User: How does a binder cover exposed hydrophobic side chains while satisfying the charged loops around them? That is the problem at this site on a DUF3617 domain-containing protein from Massilia.

Target: MRHNVRLLTSAAILSAVFTLTQSNAAGPQEWDGDFHPAKVSYLAYSGTLSEKQPPKIGKQKVSLMIEGQLARDLFASIGPDEKDACGEGTGLRIRRRGDVSCTFDKESKASPYTCYIGVDLKTGRSTAGSIC

Starting 90-residue minibinder: VDAFFYARFLKRLIESGNSKRLEKFLASLNKQFRKLSKKSQERFVKQLMSKFTEKERHKILKALKKALKKDKSFKRLYRLAEKYIEEHSQ

Structure prediction before any mutation:
């Protein structure tokens, strides 16, 4: 039993190195059926996205600005890229599906993916979170 | 036309120092800006410029002046930005 531990120790070291190496690589995400934290900023407002006003009771909307992994996953899911989008030719890529809209900026090191969705708190229905 | 959308991207472009991207983005912004009524144009510029520091505002104005030299359609956007900076100087 203890003499076989020395052979197992050598194999375990090699396995640990391979495991650590693969753990550092971008691997496929496994679905675990659970909630995950996300980077989200919000804006409560009244009026329209073009003419935002301070929030008023009974007339509030919220825009959610999503960044990080969730924004990347949303962007990947809602293709294709919109043709003739605002900012076209500047390297900005835009995707839209219903009230969900996302942007990709390859040159943004901190946050290349951003997504938006809004909620109309009077009705509980989705609304646009961002417009050009 | 939402000033927040444009302000967010302009801040990144100013920070990066990528003048070619900034010039192209201002052209795209000006195209959408020119579709607005004159009253909405004034509100948009006030909302947009309010998102920037004085130093950032001067960088934007310099880039708009350069764009205006190449394309006269920038005249109103430049004038409104210049007016805002003059009114909020100091």
């Amino acid at each position: 039993m203890r003499h076989n531990v020395r052979l197992l120790t050598s194999a375990a070291i090699l396995s640990a190195v391979f495991t650590l190496t693969q753990s550092n690589a971008a691997g496929p995400q496994e679905w675990d059926g659970d909630f995950h934290p996300a980077k989200v900023s919000y804006l409560a407002y009244s009026g329209t996205l073009s003419e935002k006003q301070p929030p008023k009771i009974g007339k509030q909307k919220v825009s959610l600005m999503i960044e990080g992994q969730l924004a990347r996953d949303l962007f990947a899911s809602i293709g294709p890229d919109e043709k003739d989008a605002c900012g076209e030719g500047t390297g900005l890529r835009i995707r839209r599906r219903g009230d969900v809209s996302c942007t990709f900026d390859k040159e943004s090191k901190a946050s290349p993916y951003t997504c938006y969705i809004g909620v109309d708190l009077k009705t509980g229905r989705s609304t646009a979170g961002s417009i050009c | 036309v939402d000033a927040f959308f444009y302000a967010r991207f302009l801040k990144r472009l100013i920070e990066s120092g990528n003048s070619k991207r900034l010039e192209k983005f201002l052209a795209s912004l000006n195209k959408q800006f020119r579709k607005l009524s004159k009253k909405s144009q004034e509100r948009f510029v006030k909302q947009l410029m309010s998102k920037f520091t004085e130093k950032e505002r001067h960088k934007i104005l310099k880039a708009l002046k350069k764009a205006l030299k190449k394309d006269k359609s920038f005249k109103r956007l430049y004038r409104l930005a210049e007016k805002y900076i003059e009114e909020h100087s100091q």

Reply: It has to balance nonpolar packing against the cost of stripping water from polar groups. All structures and outcomes here are computed, not measured.

User: Binder Arg12 and Arg21 both form salt bridges with target Asp105, and Arg21 also pairs with Glu107. Is binding better after R12K plus R21N, or not?

Reply: Not. It's predicted to be far worse, with no reliable placement of the binder. Disrupted charge pairing may be responsible, but neither mutation can be blamed alone.

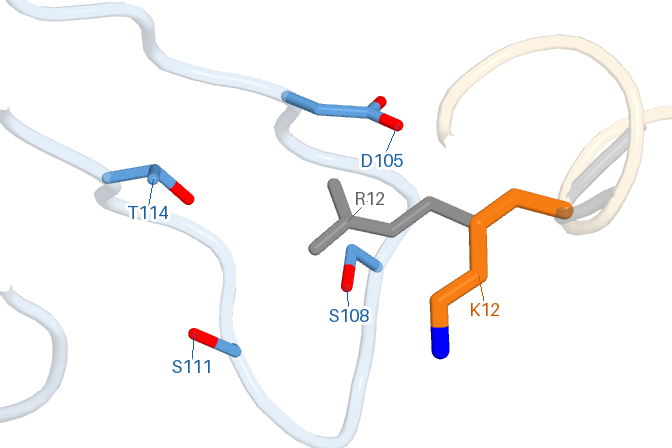
R12K overlaid on the earlier pose, with the old side chain gray, the new one orange, and target Asp105, Ser108 and Ser111 blue. Here and below, any dashes link polar atoms that lie close in one sampled model; some don't hold up in repeat predictions, and the text doesn't count them.

User: Binder Asp2 pairs with target Lys52, while binder Phe4 rests on target Met65 and Tyr116. With D2Y and F4L, is binding tightened or loosened?

Reply: Greatly loosened, by the look of the prediction. No trustworthy pose emerges, perhaps because a charge and a packing ring disappear together. The starting design remains the incumbent.

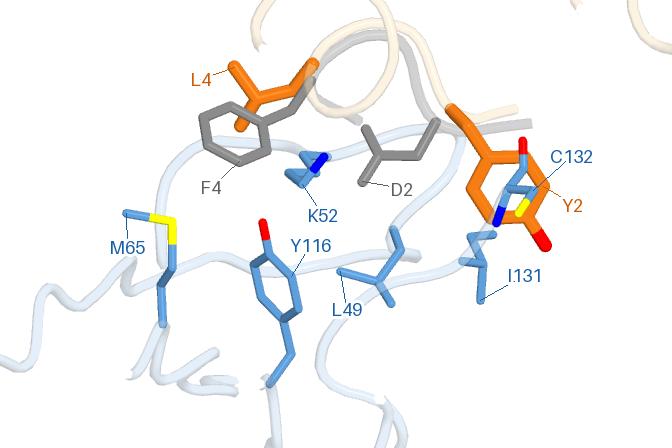
D2Y and F4L overlaid on the earlier pose, near target Lys52, Met65 and Tyr116.

User: Besides Asp105, binder Arg12 touches target Ser108 and Ser111; binder His58, in helix 4, has no lasting target contact. Is the effect of R12P plus H58R on affinity positive, negative, or null?

Reply: Positive, as modelled, so both carry forward. Neither new residue steadily touches the target, though binder Phe25 gains target Leu92, and binder Ser28 and Gln32 reach target Cys86. The binder may settle differently, but the credit can't be divided.

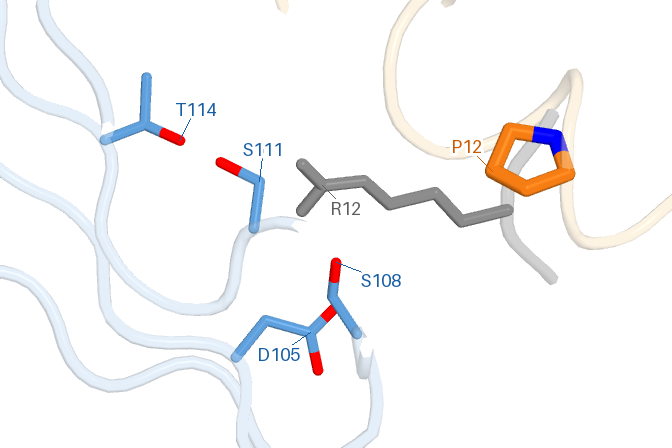
R12P beside target Asp105, Ser108 and Ser111.

User: Binder Phe9, in helix 1, lies against target Leu92. Is binding better after F9N?

Reply: Better, yes, in the prediction, and this becomes the incumbent. Asn9 still touches Leu92, while binder Asp2 regains a backbone hydrogen bond with target Cys132, and binder Phe4 and Phe5 gain packing. A smaller side chain may let the helix seat better.

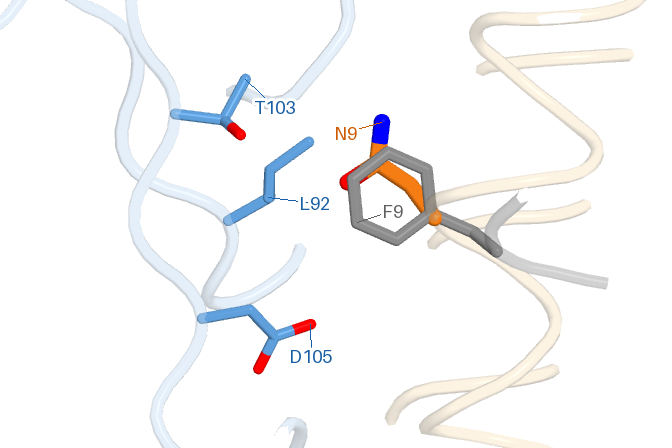
F9N with target Leu92, Thr103 and Asp105.

User: In helix 2, binder Phe25 covers target Thr90 and Leu92. Does F25M tighten or loosen binding?

Reply: It's predicted to tighten it, so Met25 joins the incumbent. Both contacts persist, binder Phe5 reaches Leu92, and binder Arg21 regains its salt bridge to target Glu107. Flexible methionine probably accommodates this loop more easily than a rigid ring.

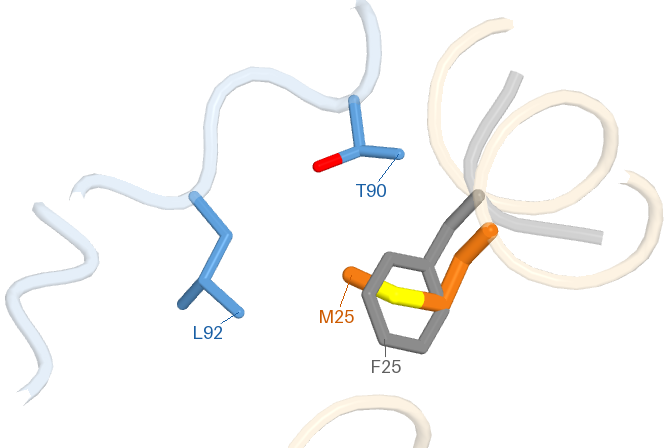
F25M against target Thr90 and Leu92.

User: Binder Phe5, in helix 1, nestles among target Cys86, Leu92, Ile131 and Cys132. Is the effect of F5Y positive, negative, or null?

Reply: Negative for computed affinity. Tyr5 keeps only Ile131 and Cys132, and binder Asp2 and Phe4 lose contacts. The added hydroxyl seems ill suited to this nonpolar patch.

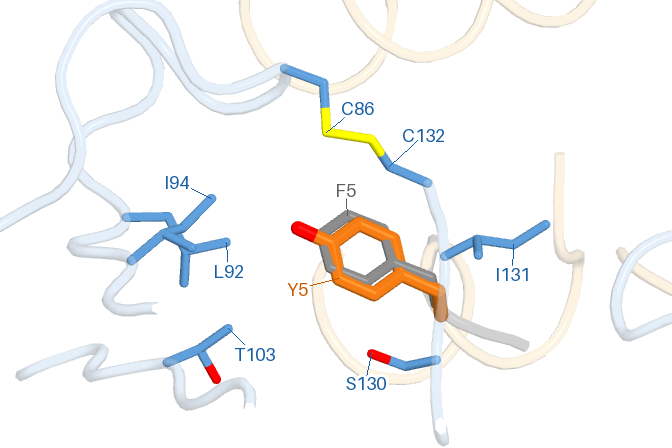
F5Y among target Cys86, Leu92, Ile131 and Cys132.

User: In the incumbent, binder Pro12 touches target Ser108. Is binding better after P12M, or not?

Reply: Not. It's modelled as worse. Met12 only grazes target Ser108 and Ser111, and binder Arg8 loses packing against target Thr114. Compact proline may suit this spot better, or shape helix 1 usefully.

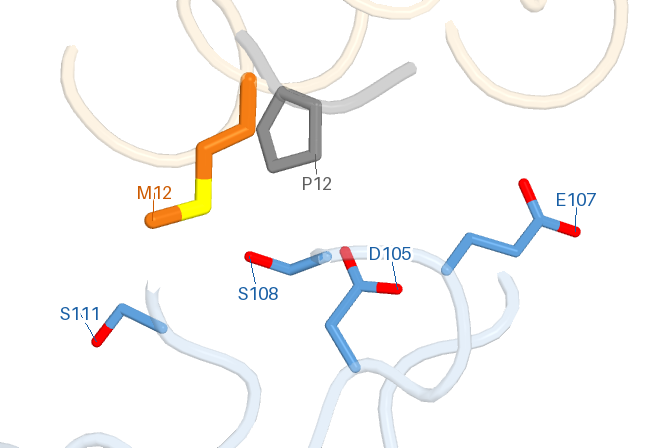
P12M near target Ser108 and Ser111.

User: Binder Asn9 contacts target Leu92. With the reversal N9F, is binding tightened or loosened?

Reply: Sharply loosened, the prediction suggests. The ring adds target Thr103, but binder Phe4 leaves target Met65 and Tyr116, and binder Asp2 loses its backbone bond. Bulk here may lever the start of the helix away.

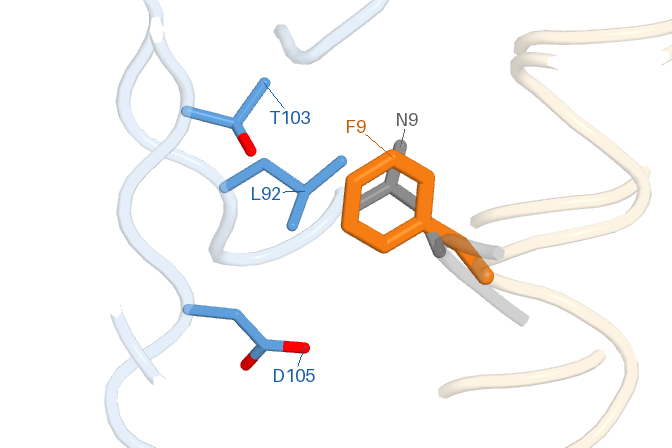
N9F with target Leu92, Thr103 and Asp105.

User: Binder Lys24, in helix 2, leans on target Thr90. Is the effect of K24Y on affinity positive, negative, or null?

Reply: Strongly negative, as computed. Tyr24 keeps Thr90 and adds target Gly89, while binder Asp2 loses target Leu49 and the bond to Cys132. The local contacts don't explain so large a drop.

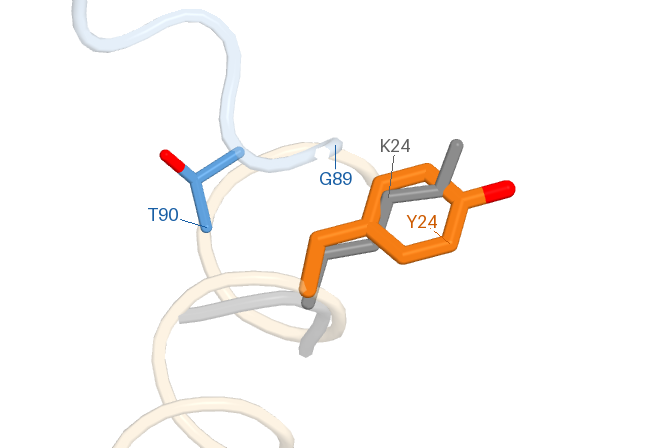
K24Y beside target Gly89 and Thr90.

User: Back at binder Phe5, whose ring spans target Cys86, Leu92, Ile131 and Cys132, is binding better after F5L?

Reply: No, it's expected to be far worse. Leu5 retains only Cys132 of those, touching target Tyr116 and Ser130 instead. Hydrophobicity alone seems insufficient without the ring's reach and flat shape.

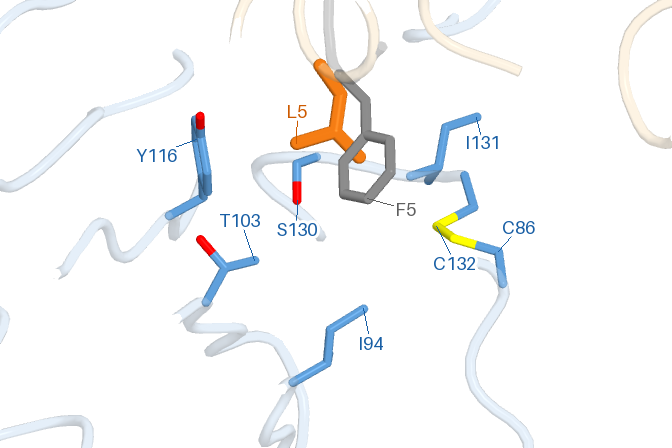
F5L among target Cys86, Tyr116, Ser130 and Cys132.

User: Binder Met25 sits on target Thr90 and Leu92. With M25I, is binding tightened or loosened?

Reply: Loosened, going by the prediction. Ile25 keeps both contacts, but binder Phe5 loses Leu92. Branching near the backbone may disturb the neighboring packing.

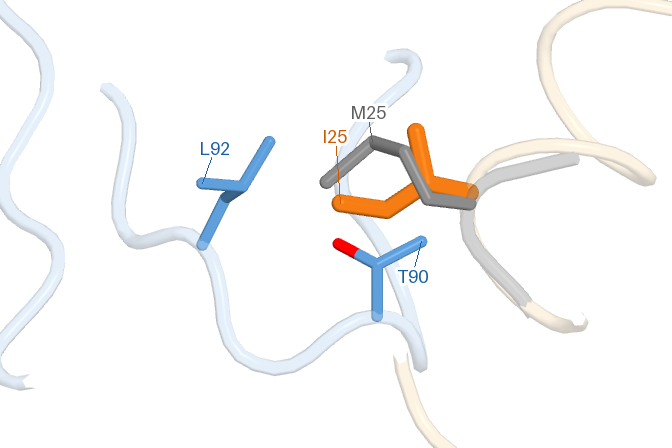
M25I against target Thr90 and Leu92.

User: From helix 2, binder Arg21 pairs with target Asp105 and Glu107, touches Gly91 and hydrogen-bonds to the Thr90 backbone. Is the effect of R21M positive, negative, or null?

Reply: Heavily negative for predicted binding, and the pose becomes uncertain. Methionine offers neither positive charge nor side-chain hydrogen-bond donors, which likely matters here. The earlier variant containing R21N fits that reading.

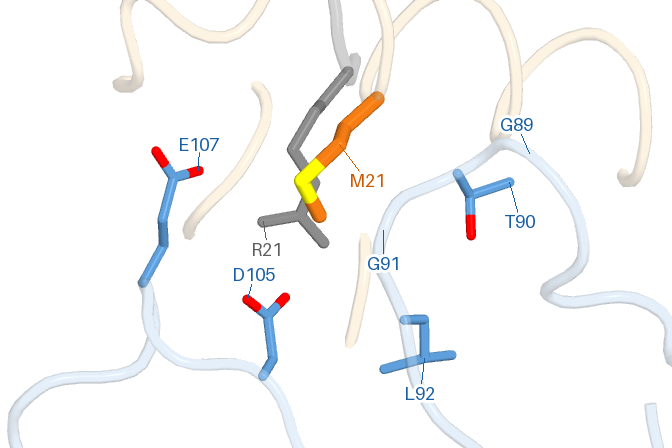
R21M overlaid on the earlier pose, with target Thr90, Asp105 and Glu107.

User: Binder Leu13, in helix 1, rests against target Glu107. Is binding better after L13M, or not?

Reply: Not. It's predicted to be worse. Met13 touches target Thr90 instead, and binder Ser16 and Asn18 lose their hydrogen bonds to Glu107. Leucine may hold that glutamate in place for its polar partners.

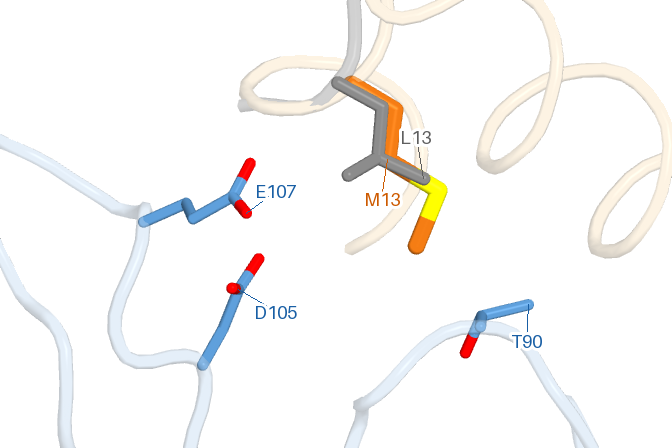
L13M near target Thr90, Asp105 and Glu107.

User: Binder Asn9 still lies on target Leu92. Does N9Y tighten or loosen binding?

Reply: It loosens modelled binding greatly. Tyr9 adds target Thr103 and Asp105, yet binder Asp2 and Phe4 suffer the same losses as with phenylalanine. Again, a ring here apparently costs more elsewhere than it gains locally.

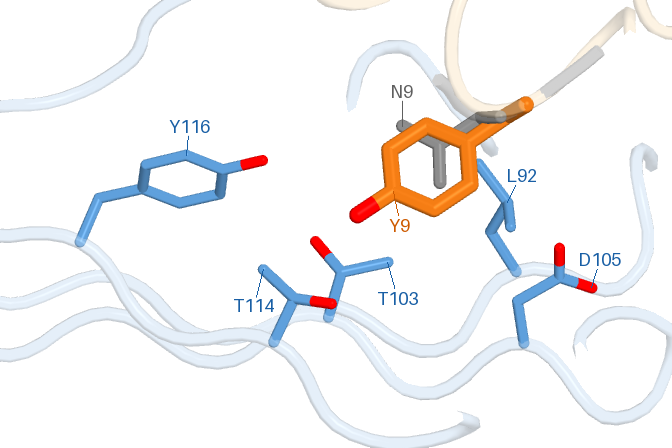
N9Y with target Leu92, Thr103 and Asp105.

User: F5Q puts an amide where binder Phe5 meets the target's Cys86, Leu92 and C-terminal residues. Is its effect positive, negative, or null?

Reply: Very negative for expected affinity. Gln5 hydrogen-bonds to target Tyr116 and touches Ser130, abandoning the ring's partners. The polar bond probably cannot repay the lost nonpolar packing.

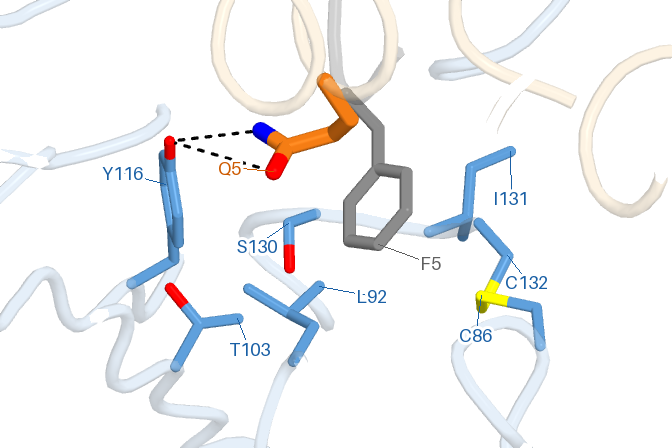
F5Q among target Cys86, Leu92, Tyr116 and Ser130.

User: In the binder's opening loop, Asp2 touches target Leu49 and Ile131, pairs with Lys52 and bonds backbone to backbone with Cys132. Is binding better after D2Q?

Reply: No, the prediction is worse. Gln2 keeps the packing and hydrogen-bonds to the Ile131 backbone, but loses the links to Lys52 and Cys132. The negative charge appears useful.

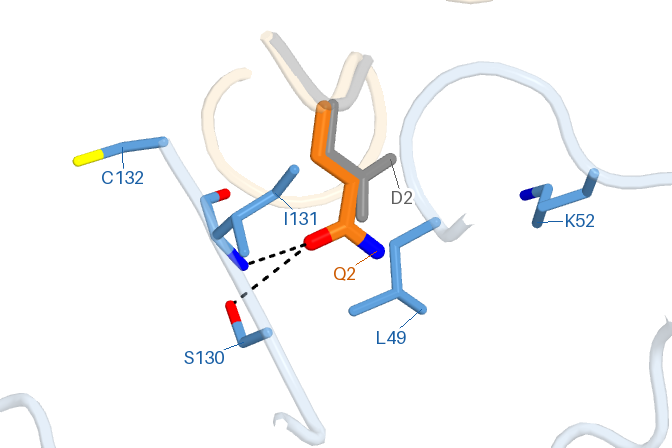
D2Q beside target Leu49, Lys52, Ile131 and Cys132.

User: Which design comes out best overall?

Reply: The incumbent carrying F9N, R12P, F25M and H58R. It is predicted to bind far better than the start, with a confidently modelled interface.

Its sequence: VDAFFYARNLKPLIESGNSKRLEKMLASLNKQFRKLSKKSQERFVKQLMSKFTEKERRKILKALKKALKKDKSFKRLYRLAEKYIEEHSQ

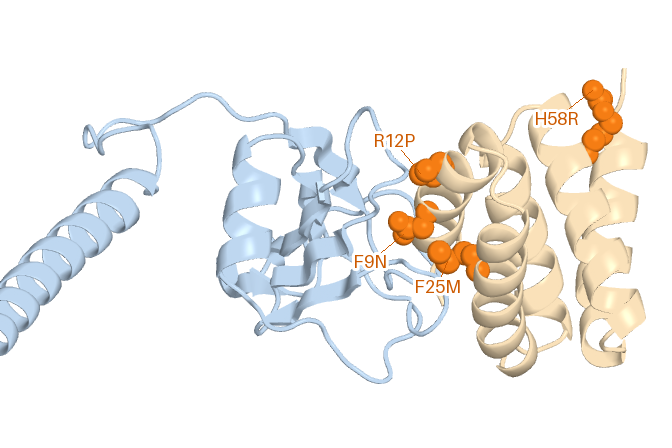
The whole final complex, target pale blue and binder pale orange, with side chains changed from the start as orange spheres.

User: What does this target want from a binder?

Reply: The predictions favor a nonpolar center flanked by matched charges. In the center, binder position 5 prefers phenylalanine to tyrosine, leucine or glutamine, and position 25 prefers flexible methionine against target Thr90 and Leu92. On the flanks, binder Asp2 meets target Lys52, and binder Arg21 meets target Asp105 and Glu107, with binder Leu13 apparently supporting the latter. Binder Phe4 covers target Met65 and Tyr116, and binder Arg8 pairs with target Glu67, though no variant tests either alone.

The predictions also favor compact side chains along helix 1, with asparagine at 9 and proline over methionine at 12. They disfavor aromatic rings at 9, tyrosine at 24, and removing the charge at 2 or 21. Extra contacts at one position deserve caution when they come with a loss of contacts at the binder's N-terminal end.